# An antibody Fv against a tail fiber assembly protein from Morganella morganii

The starting design is an antibody Fv that sits across two helices and their connecting loop in a tail fiber assembly protein from Morganella morganii.

Target sequence: MTIINGVLTHNHHVKAEREKQRLLSEAKNKITVLQYAVDLGIATEDELAQLDKWKEYVVMKNRTIA

Starting design: VH: EVQLQQSGTVLARPGASVKMSCEASGYDFTKSNVHWVKQRPGQGLEWIGAIVLLLGETSYIQKFKGKAKLTAVTSTTSVYMELSSLTNEDSAVYYCTLSGYLPGDIYWGQGTLVTVSA VL: EIVLTQSPVTLSVTPGDSVSLSCRASRDIYNYLHWFQQTSHESPRLLIKYATTLESGIPSRFSGSGSGTDFTLSINSVETEDFGMYFCQQVLTIRWTFGGGTKLEIK

This is the structural model for those sequences.
Amino acid sequence: MTIINGVLTHNHHVKAEREKQRLLSEAKNKITVLQYAVDLGIATEDELAQLDKWKEYVVMKNRTIA
Amino acid sequence: EVQLQQSGTVLARPGASVKMSCEASGYDFTKSNVHWVKQRPGQGLEWIGAIVLLLGETSYIQKFKGKAKLTAVTSTTSVYMELSSLTNEDSAVYYCTLSGYLPGDIYWGQGTLVTVSA
Amino acid sequence: EIVLTQSPVTLSVTPGDSVSLSCRASRDIYNYLHWFQQTSHESPRLLIKYATTLESGIPSRFSGSGSGTDFTLSINSVETEDFGMYFCQQVLTIRWTFGGGTKLEIK
């Protein structure tokens, strides 16, 4: 960005917010599949660790302003 | 009514192999997980491994990899565990346990006693 | 590996007493814990599933409480048939783990 004004700064924020929502959606999809493995009683310990990591990620990302 | 019927007592020599069975009835076998659990006299319960029938996948703790082999025959609703290279440490009661896709479904077989002696 | 620690190791009581048995998990296992009884060389008998749900056919003097890492099995007014071993089991993963057990014995 070569010019700083309200319009350019606003567009950068909107783009950052869209990326945040894309990443949250992807993480929620991964959580859903991993949770199914737990619900069915077939989750491996590695899958459980991944589920923990994704849940932490979603909470942290959701609380962070884009 | 869900029932797990296990095969009878085994008397074996060191170095031999044994194959024991677990037959399920009254439940949807194809959507079940069958687990095997070892209990030595006066000791707690030790998970050996499981077969996930929906996926055809097996899982074992490291101690039993190469020692135990789990198989299933879908047409007869039976699961088998083969223990190889038997030692005195393998003398125990072995339980099969069925867990299903319904919440809280867990059923125990009556156990198979294996005695390994010279 | 998810470790379950049961306490006490032994509980000596008189019939009619009320007791509580503890199971502590090495990590959060939510409500993925079962309680079962094992008497004298018999197969385990499921008492409580998912921490709090009483299994069909089990007397209402048995109850379960807790979630996360701390779980309790309670027996209100112990009867003579209740003496034996009690185990907790985690079912969060395909690889099950069991507590070491609590022996409930007659005083």

Binder residues carry H: or L: for the heavy or light chain, target residues have no prefix, and numbering runs sequentially along each chain. All structures and binding effects here are computed estimates that still need testing at the bench.

On the first helix, L:Y32 meets V38 and D39, and H:Y101 rests on L40. In the loop, H:V52 touches I42, while L:I94 lies against I42 and A43. The second helix presents E45, L48 and D52 to a patch formed by L:R27, L:L92 and L:T93. Each mutant is compared with the parent sequence, meaning the best design up to that point.

## The light chain loops and CDR-H2

We begin with L:R27L in CDR-L1, where the arginine leans on L48 and forms a salt bridge with D52. The mutation may render the binder less potent than the parent sequence. The mutant has no reliable pose to inspect, but leucine cannot pair with a carboxylate, so the lost charge is a plausible cause.

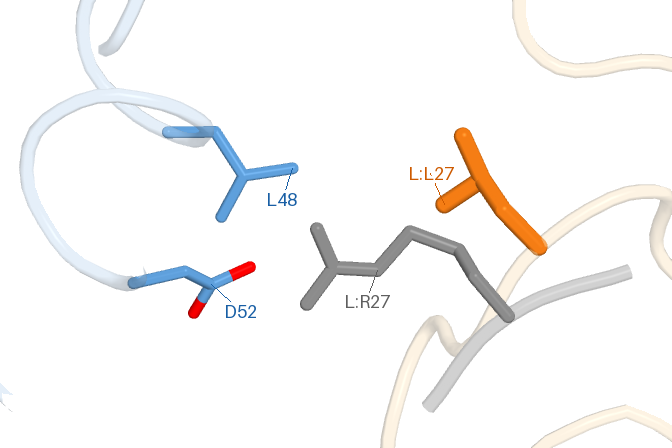
L:R27L beside L48 and D52, with the old side chain in gray, the new one in orange and target residues in blue. These views use one predicted model apiece and draw its polar contacts as dashes; only those that persist from model to model count as bonds in the text.

H:E57R/L:T93V alters a CDR-H2 glutamate with no stable target contact and a CDR-L3 threonine lying against E45 and L48. Predicted binding improves, and this becomes the parent sequence. H:R57 hydrogen-bonds to the I42 backbone, L:V93 keeps the threonine's partners, and H:P103 now rests on G41. A positive charge may suit this acidic site, and valine may sit better on L48, but the two effects cannot be separated.

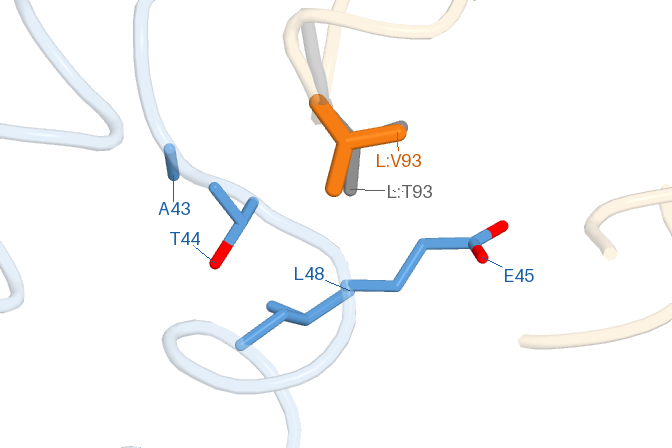
L:T93V with A43, T44, E45 and L48.

L:I94F replaces the CDR-L3 isoleucine that packs against I42 and A43 and shares a main-chain hydrogen bond with A43. The change is predicted to hurt binding severely, and no convincing pose emerges. With the backbones so close, a rigid ring may be hard to accommodate.

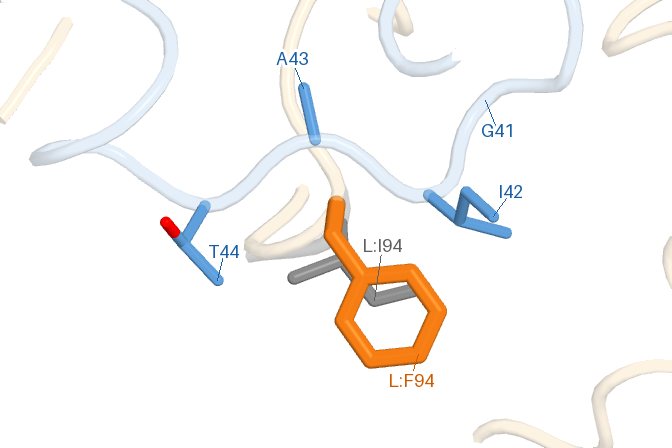
L:I94F overlaid on the earlier pose, with G41, I42, A43 and T44.

In L:Y32T/L:V93N, the tyrosine being replaced covers V38 and hydrogen-bonds to D39, while the valine contacts E45 and L48. The pair may render the binder far less potent, and its placement becomes uncertain. Threonine is probably too short to reach D39, and asparagine is a polar neighbor for L48. Either could be responsible.

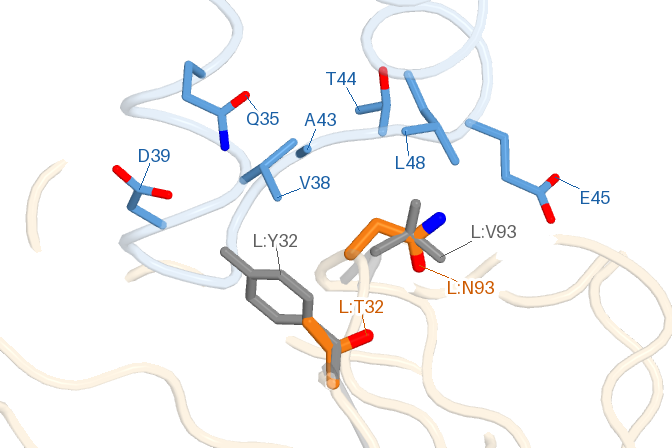
L:Y32T/L:V93N overlaid on the earlier pose, with target residues including V38, D39, E45 and L48.

L:R27F returns to the arginine that spans L48 and D52. Against the parent sequence, computed binding deteriorates. The phenylalanine still packs on L48, a backbone hydrogen bond appears between L:E1 and E45, and L:V93 reaches A43, but the salt bridge is gone. Together with the leucine mutant, this suggests that nonpolar contact does not replace the pairing with D52.

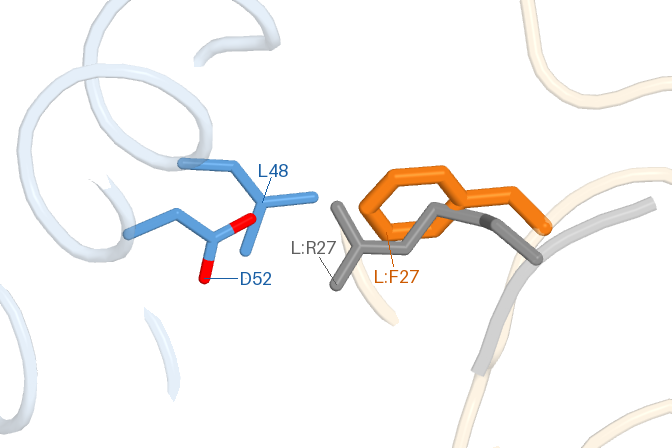
L:R27F beside L48 and D52.

L:I94Y puts tyrosine in place of the isoleucine nestled against I42 and A43. The change is expected to hurt binding. Tyrosine preserves those contacts, including the main-chain bond, and adds T44, yet H:P103 comes away from L40 and G41. An aromatic ring here seems to disturb the neighboring fit, although the contacts do not explain why tyrosine costs less than phenylalanine.

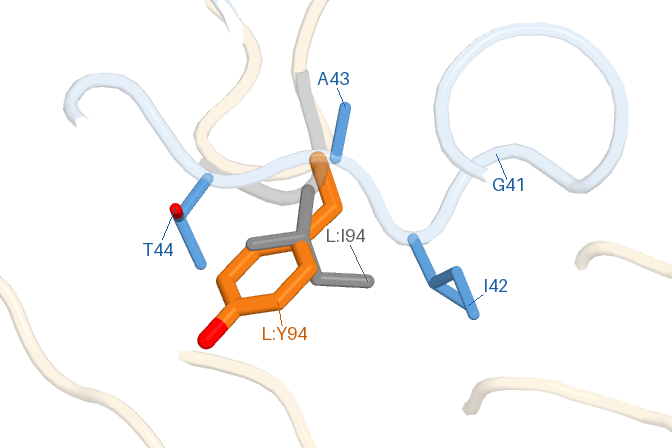
L:I94Y against G41, I42, A43 and T44.

## Around L40, I42 and L48

H:N33L changes a CDR-H1 asparagine that only grazes L40 and I42. It may render the binder much less potent, and the complex no longer settles into a trustworthy pose. Such light contact hardly explains so large a loss. Perhaps the small amide suits the exposed backbone at the end of the helix, where leucine would offer no hydrogen bond.

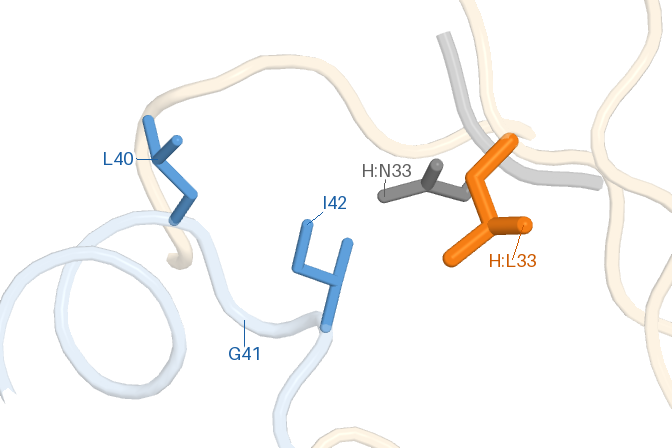
H:N33L overlaid on the earlier pose, near L40, G41 and I42.

L:L92I swaps the CDR-L3 leucine resting on L48 for its isomer. Modelled binding improves, and the mutation joins the parent sequence. Isoleucine still sits on L48, and the differences lie nearby: L:Y30 hydrogen-bonds to K55, L:E1 makes a backbone hydrogen bond with E45, and side-chain packing on A43 passes from L:I94 to L:V93. Branching closer to the main chain may reseat the light chain slightly.

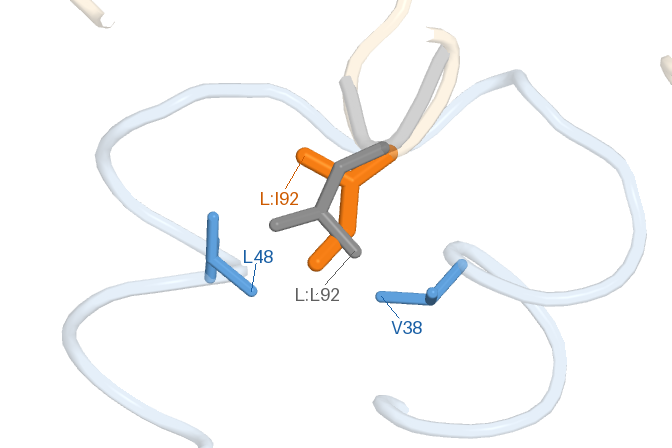
L:L92I with V38 and L48.

H:V52F/H:Y101D/L:Y30M alters the valine on I42, the CDR-H3 tyrosine on L40 and the CDR-L1 tyrosine bonded to K55. The combination is predicted to hurt binding. H:F52 stays on I42, but H:D101 finds no lasting partner, and L:M30 merely brushes Q35, L51 and K55. Aspartate is a poor match for a leucine and methionine lacks the hydroxyl, so both are suspects, and the phenylalanine cannot be judged separately.

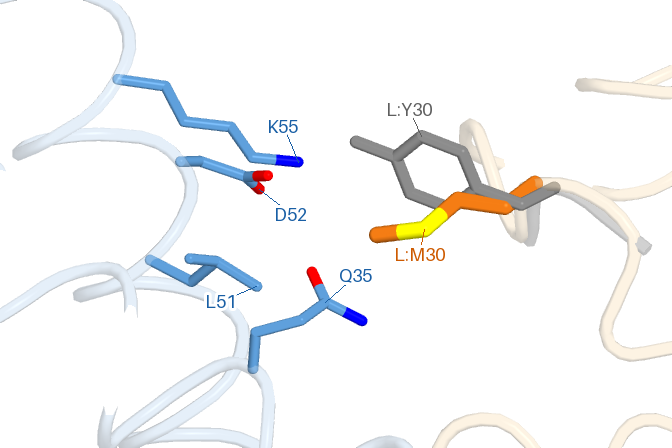
L:Y30M near Q35, L51, D52 and K55.

H:R57G/H:P103L/L:Y32L replaces an arginine that by now only skims T44, the proline lying on L40 and G41, and the tyrosine on V38 and D39. These mutations may render the binder far less potent, with no dependable pose. Leucine at L:32 cannot hydrogen-bond to D39, which echoes the earlier mutant lacking this tyrosine, but neither tests that position alone.

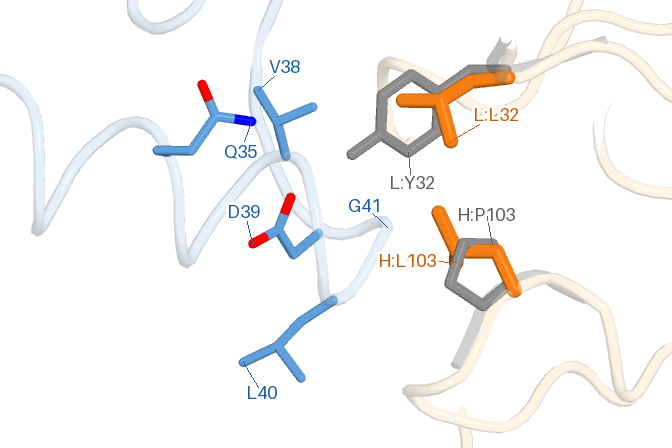
H:P103L/L:Y32L overlaid on the earlier pose, with Q35, V38, D39, L40 and G41.

## Across the CDRs, from L40 to K55

H:Y101M exchanges the ring that packs against L40 for a flexible, nonpolar chain. Predicted binding persists essentially unchanged, so the parent sequence is kept. Methionine makes only glancing contact with L40, which suggests that the tyrosine's bulk contributes little.

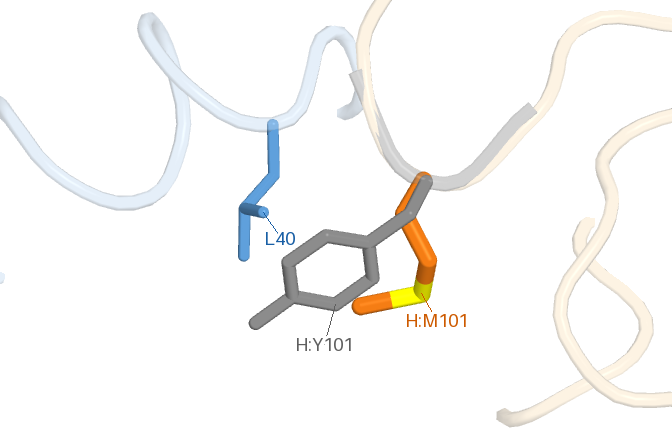
H:Y101M beside L40.

L:Y30E/L:I94Y changes the tyrosine bonded to K55 along with the isoleucine that holds I42 and the A43 backbone. The pair is computed to hurt binding badly, and the mutant cannot be placed with confidence. L:I94Y was already unfavorable in an earlier parent sequence. Glutamate might pair with K55, but it could also be repelled by D52, and its share of the loss is unknown.

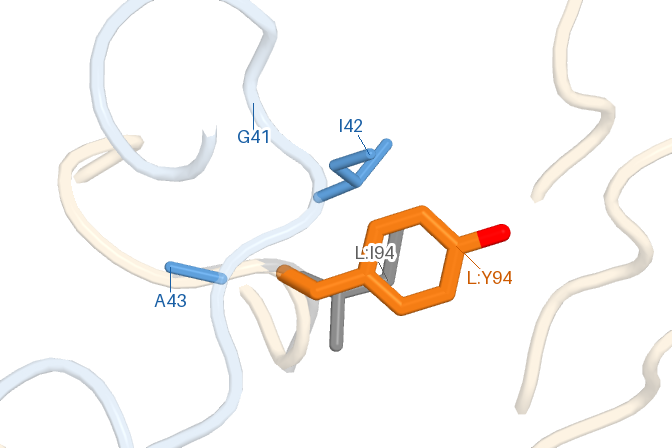
L:I94Y overlaid on the earlier pose, with G41, I42 and A43.

H:R57H shortens the CDR-H2 side chain that just reaches T44. It may leave the binder about as potent as the parent sequence, and it is not carried forward. Histidine makes no consistent target contact, so the arginine seems dispensable at this stage despite its earlier bond to I42.

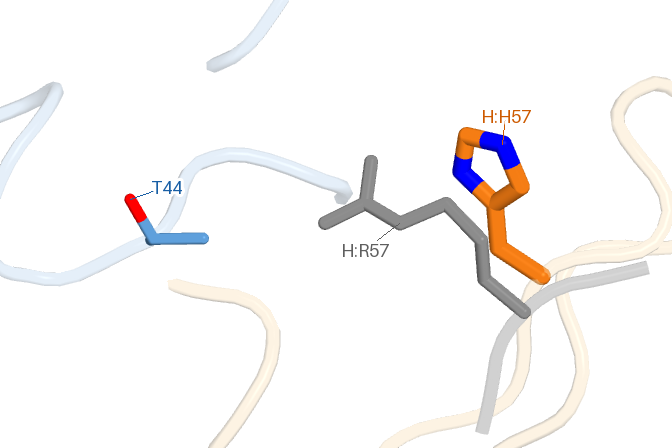
H:R57H near T44.

L:R27G/L:R95N removes the arginine on L48 and D52, together with a CDR-L3 arginine that lightly touches E45. Modelled binding deteriorates. Neither new residue engages the target steadily, and H:P103 leaves G41. New hydrogen bonds link H:N33 to the L40 backbone, L:Y30 to D52 and L:Y32 to Q35, but evidently do not compensate. The result fits the other losses of the L:R27 salt bridge, though L:R95N may contribute.

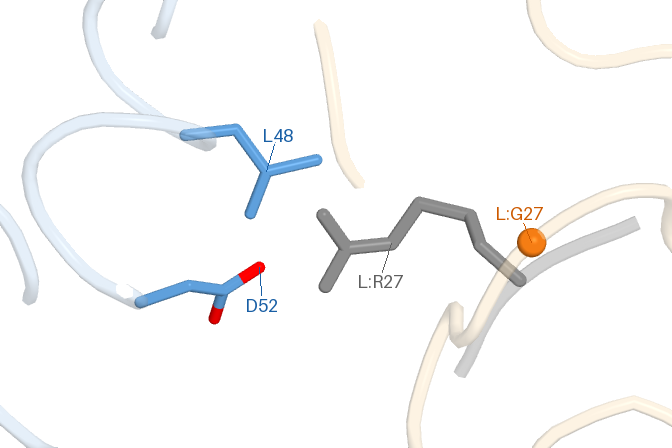
L:R27G beside L48 and D52.

## CDR-H3 and CDR-L3

H:Y101A/H:L102G/H:P103Q rewrites a stretch of CDR-H3 in which the tyrosine packs on L40, the leucine brushes D39 and L40, and the proline covers L40 and G41. The change is predicted to help binding, and it becomes the parent sequence.

H:A101 still packs against L40, H:G102 forms a main-chain hydrogen bond with D39, and H:Q103 has no settled contact. H:N33 now bonds to the L40 backbone and L:Y32 to Q35, while the L:E1 bond to E45 disappears. Smaller side chains and release from the proline's constraint may let the loop approach the helix more closely, but the credit belongs to the set.

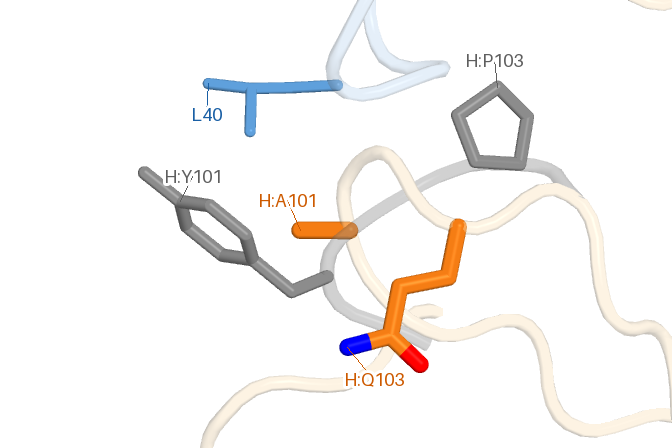
H:Y101A/H:P103Q near L40, with the earlier binder overlaid on the new pose.

L:R95L replaces the CDR-L3 arginine at the fringe of E45. It may leave the binder equally potent, and the parent sequence stands. Leucine touches E45 just as faintly, so the positive charge appears to add little here.

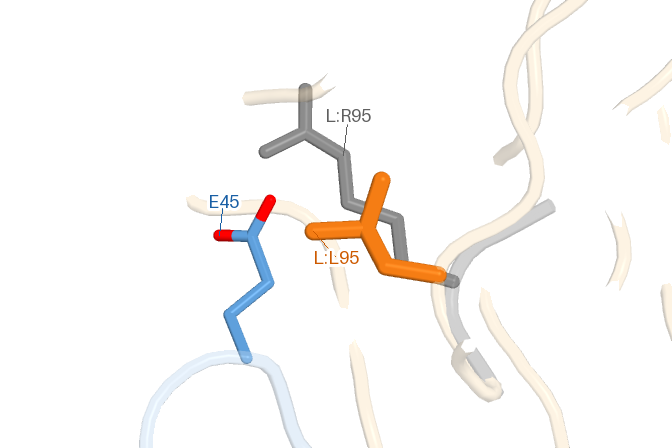
L:R95L near E45.

## The assembled interface

The best design overall carries H:E57R/H:Y101A/H:L102G/H:P103Q and L:L92I/L:T93V. It is predicted to bind far better than the starting design, with moderate confidence in the modelled interface.

Final design: VH: EVQLQQSGTVLARPGASVKMSCEASGYDFTKSNVHWVKQRPGQGLEWIGAIVLLLGRTSYIQKFKGKAKLTAVTSTTSVYMELSSLTNEDSAVYYCTLSGAGQGDIYWGQGTLVTVSA VL: EIVLTQSPVTLSVTPGDSVSLSCRASRDIYNYLHWFQQTSHESPRLLIKYATTLESGIPSRFSGSGSGTDFTLSINSVETEDFGMYFCQQVIVIRWTFGGGTKLEIK

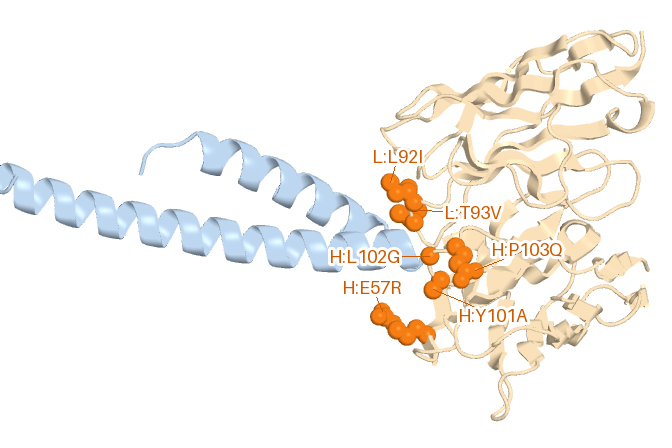
The final complex, with the target in pale blue, the binder in pale orange and side chains that differ from the start as orange spheres.

## What this target wants

On the second helix, the predictions favor a nonpolar patch over L48 with polar partners beside it. That means isoleucine over leucine at L:92, a compact residue such as valine at L:93, and arginine at L:27 to pair with D52. They also favor keeping L:Y30 for K55, although it was only changed in combination.

On the first helix and the loop, they favor a close approach to the target's backbone. L:I94 bonds to A43 and, with H:V52, packs on I42. H:N33 bonds to the main chain of L40, and the small H:A101 and H:G102, introduced with H:Q103, fit against L40 and D39. Tyrosine at L:32 supplies both a ring for V38 and a hydroxyl for Q35 and D39. H:57 and L:95 each tolerate the one substitution tested alone.

The predictions argue against aromatic rings at L:94, leucine at H:33 and uncharged replacements for L:R27. With less certainty, because the mutations came in groups, they also discourage losing L:Y32 or placing asparagine at L:93 or aspartate at H:101.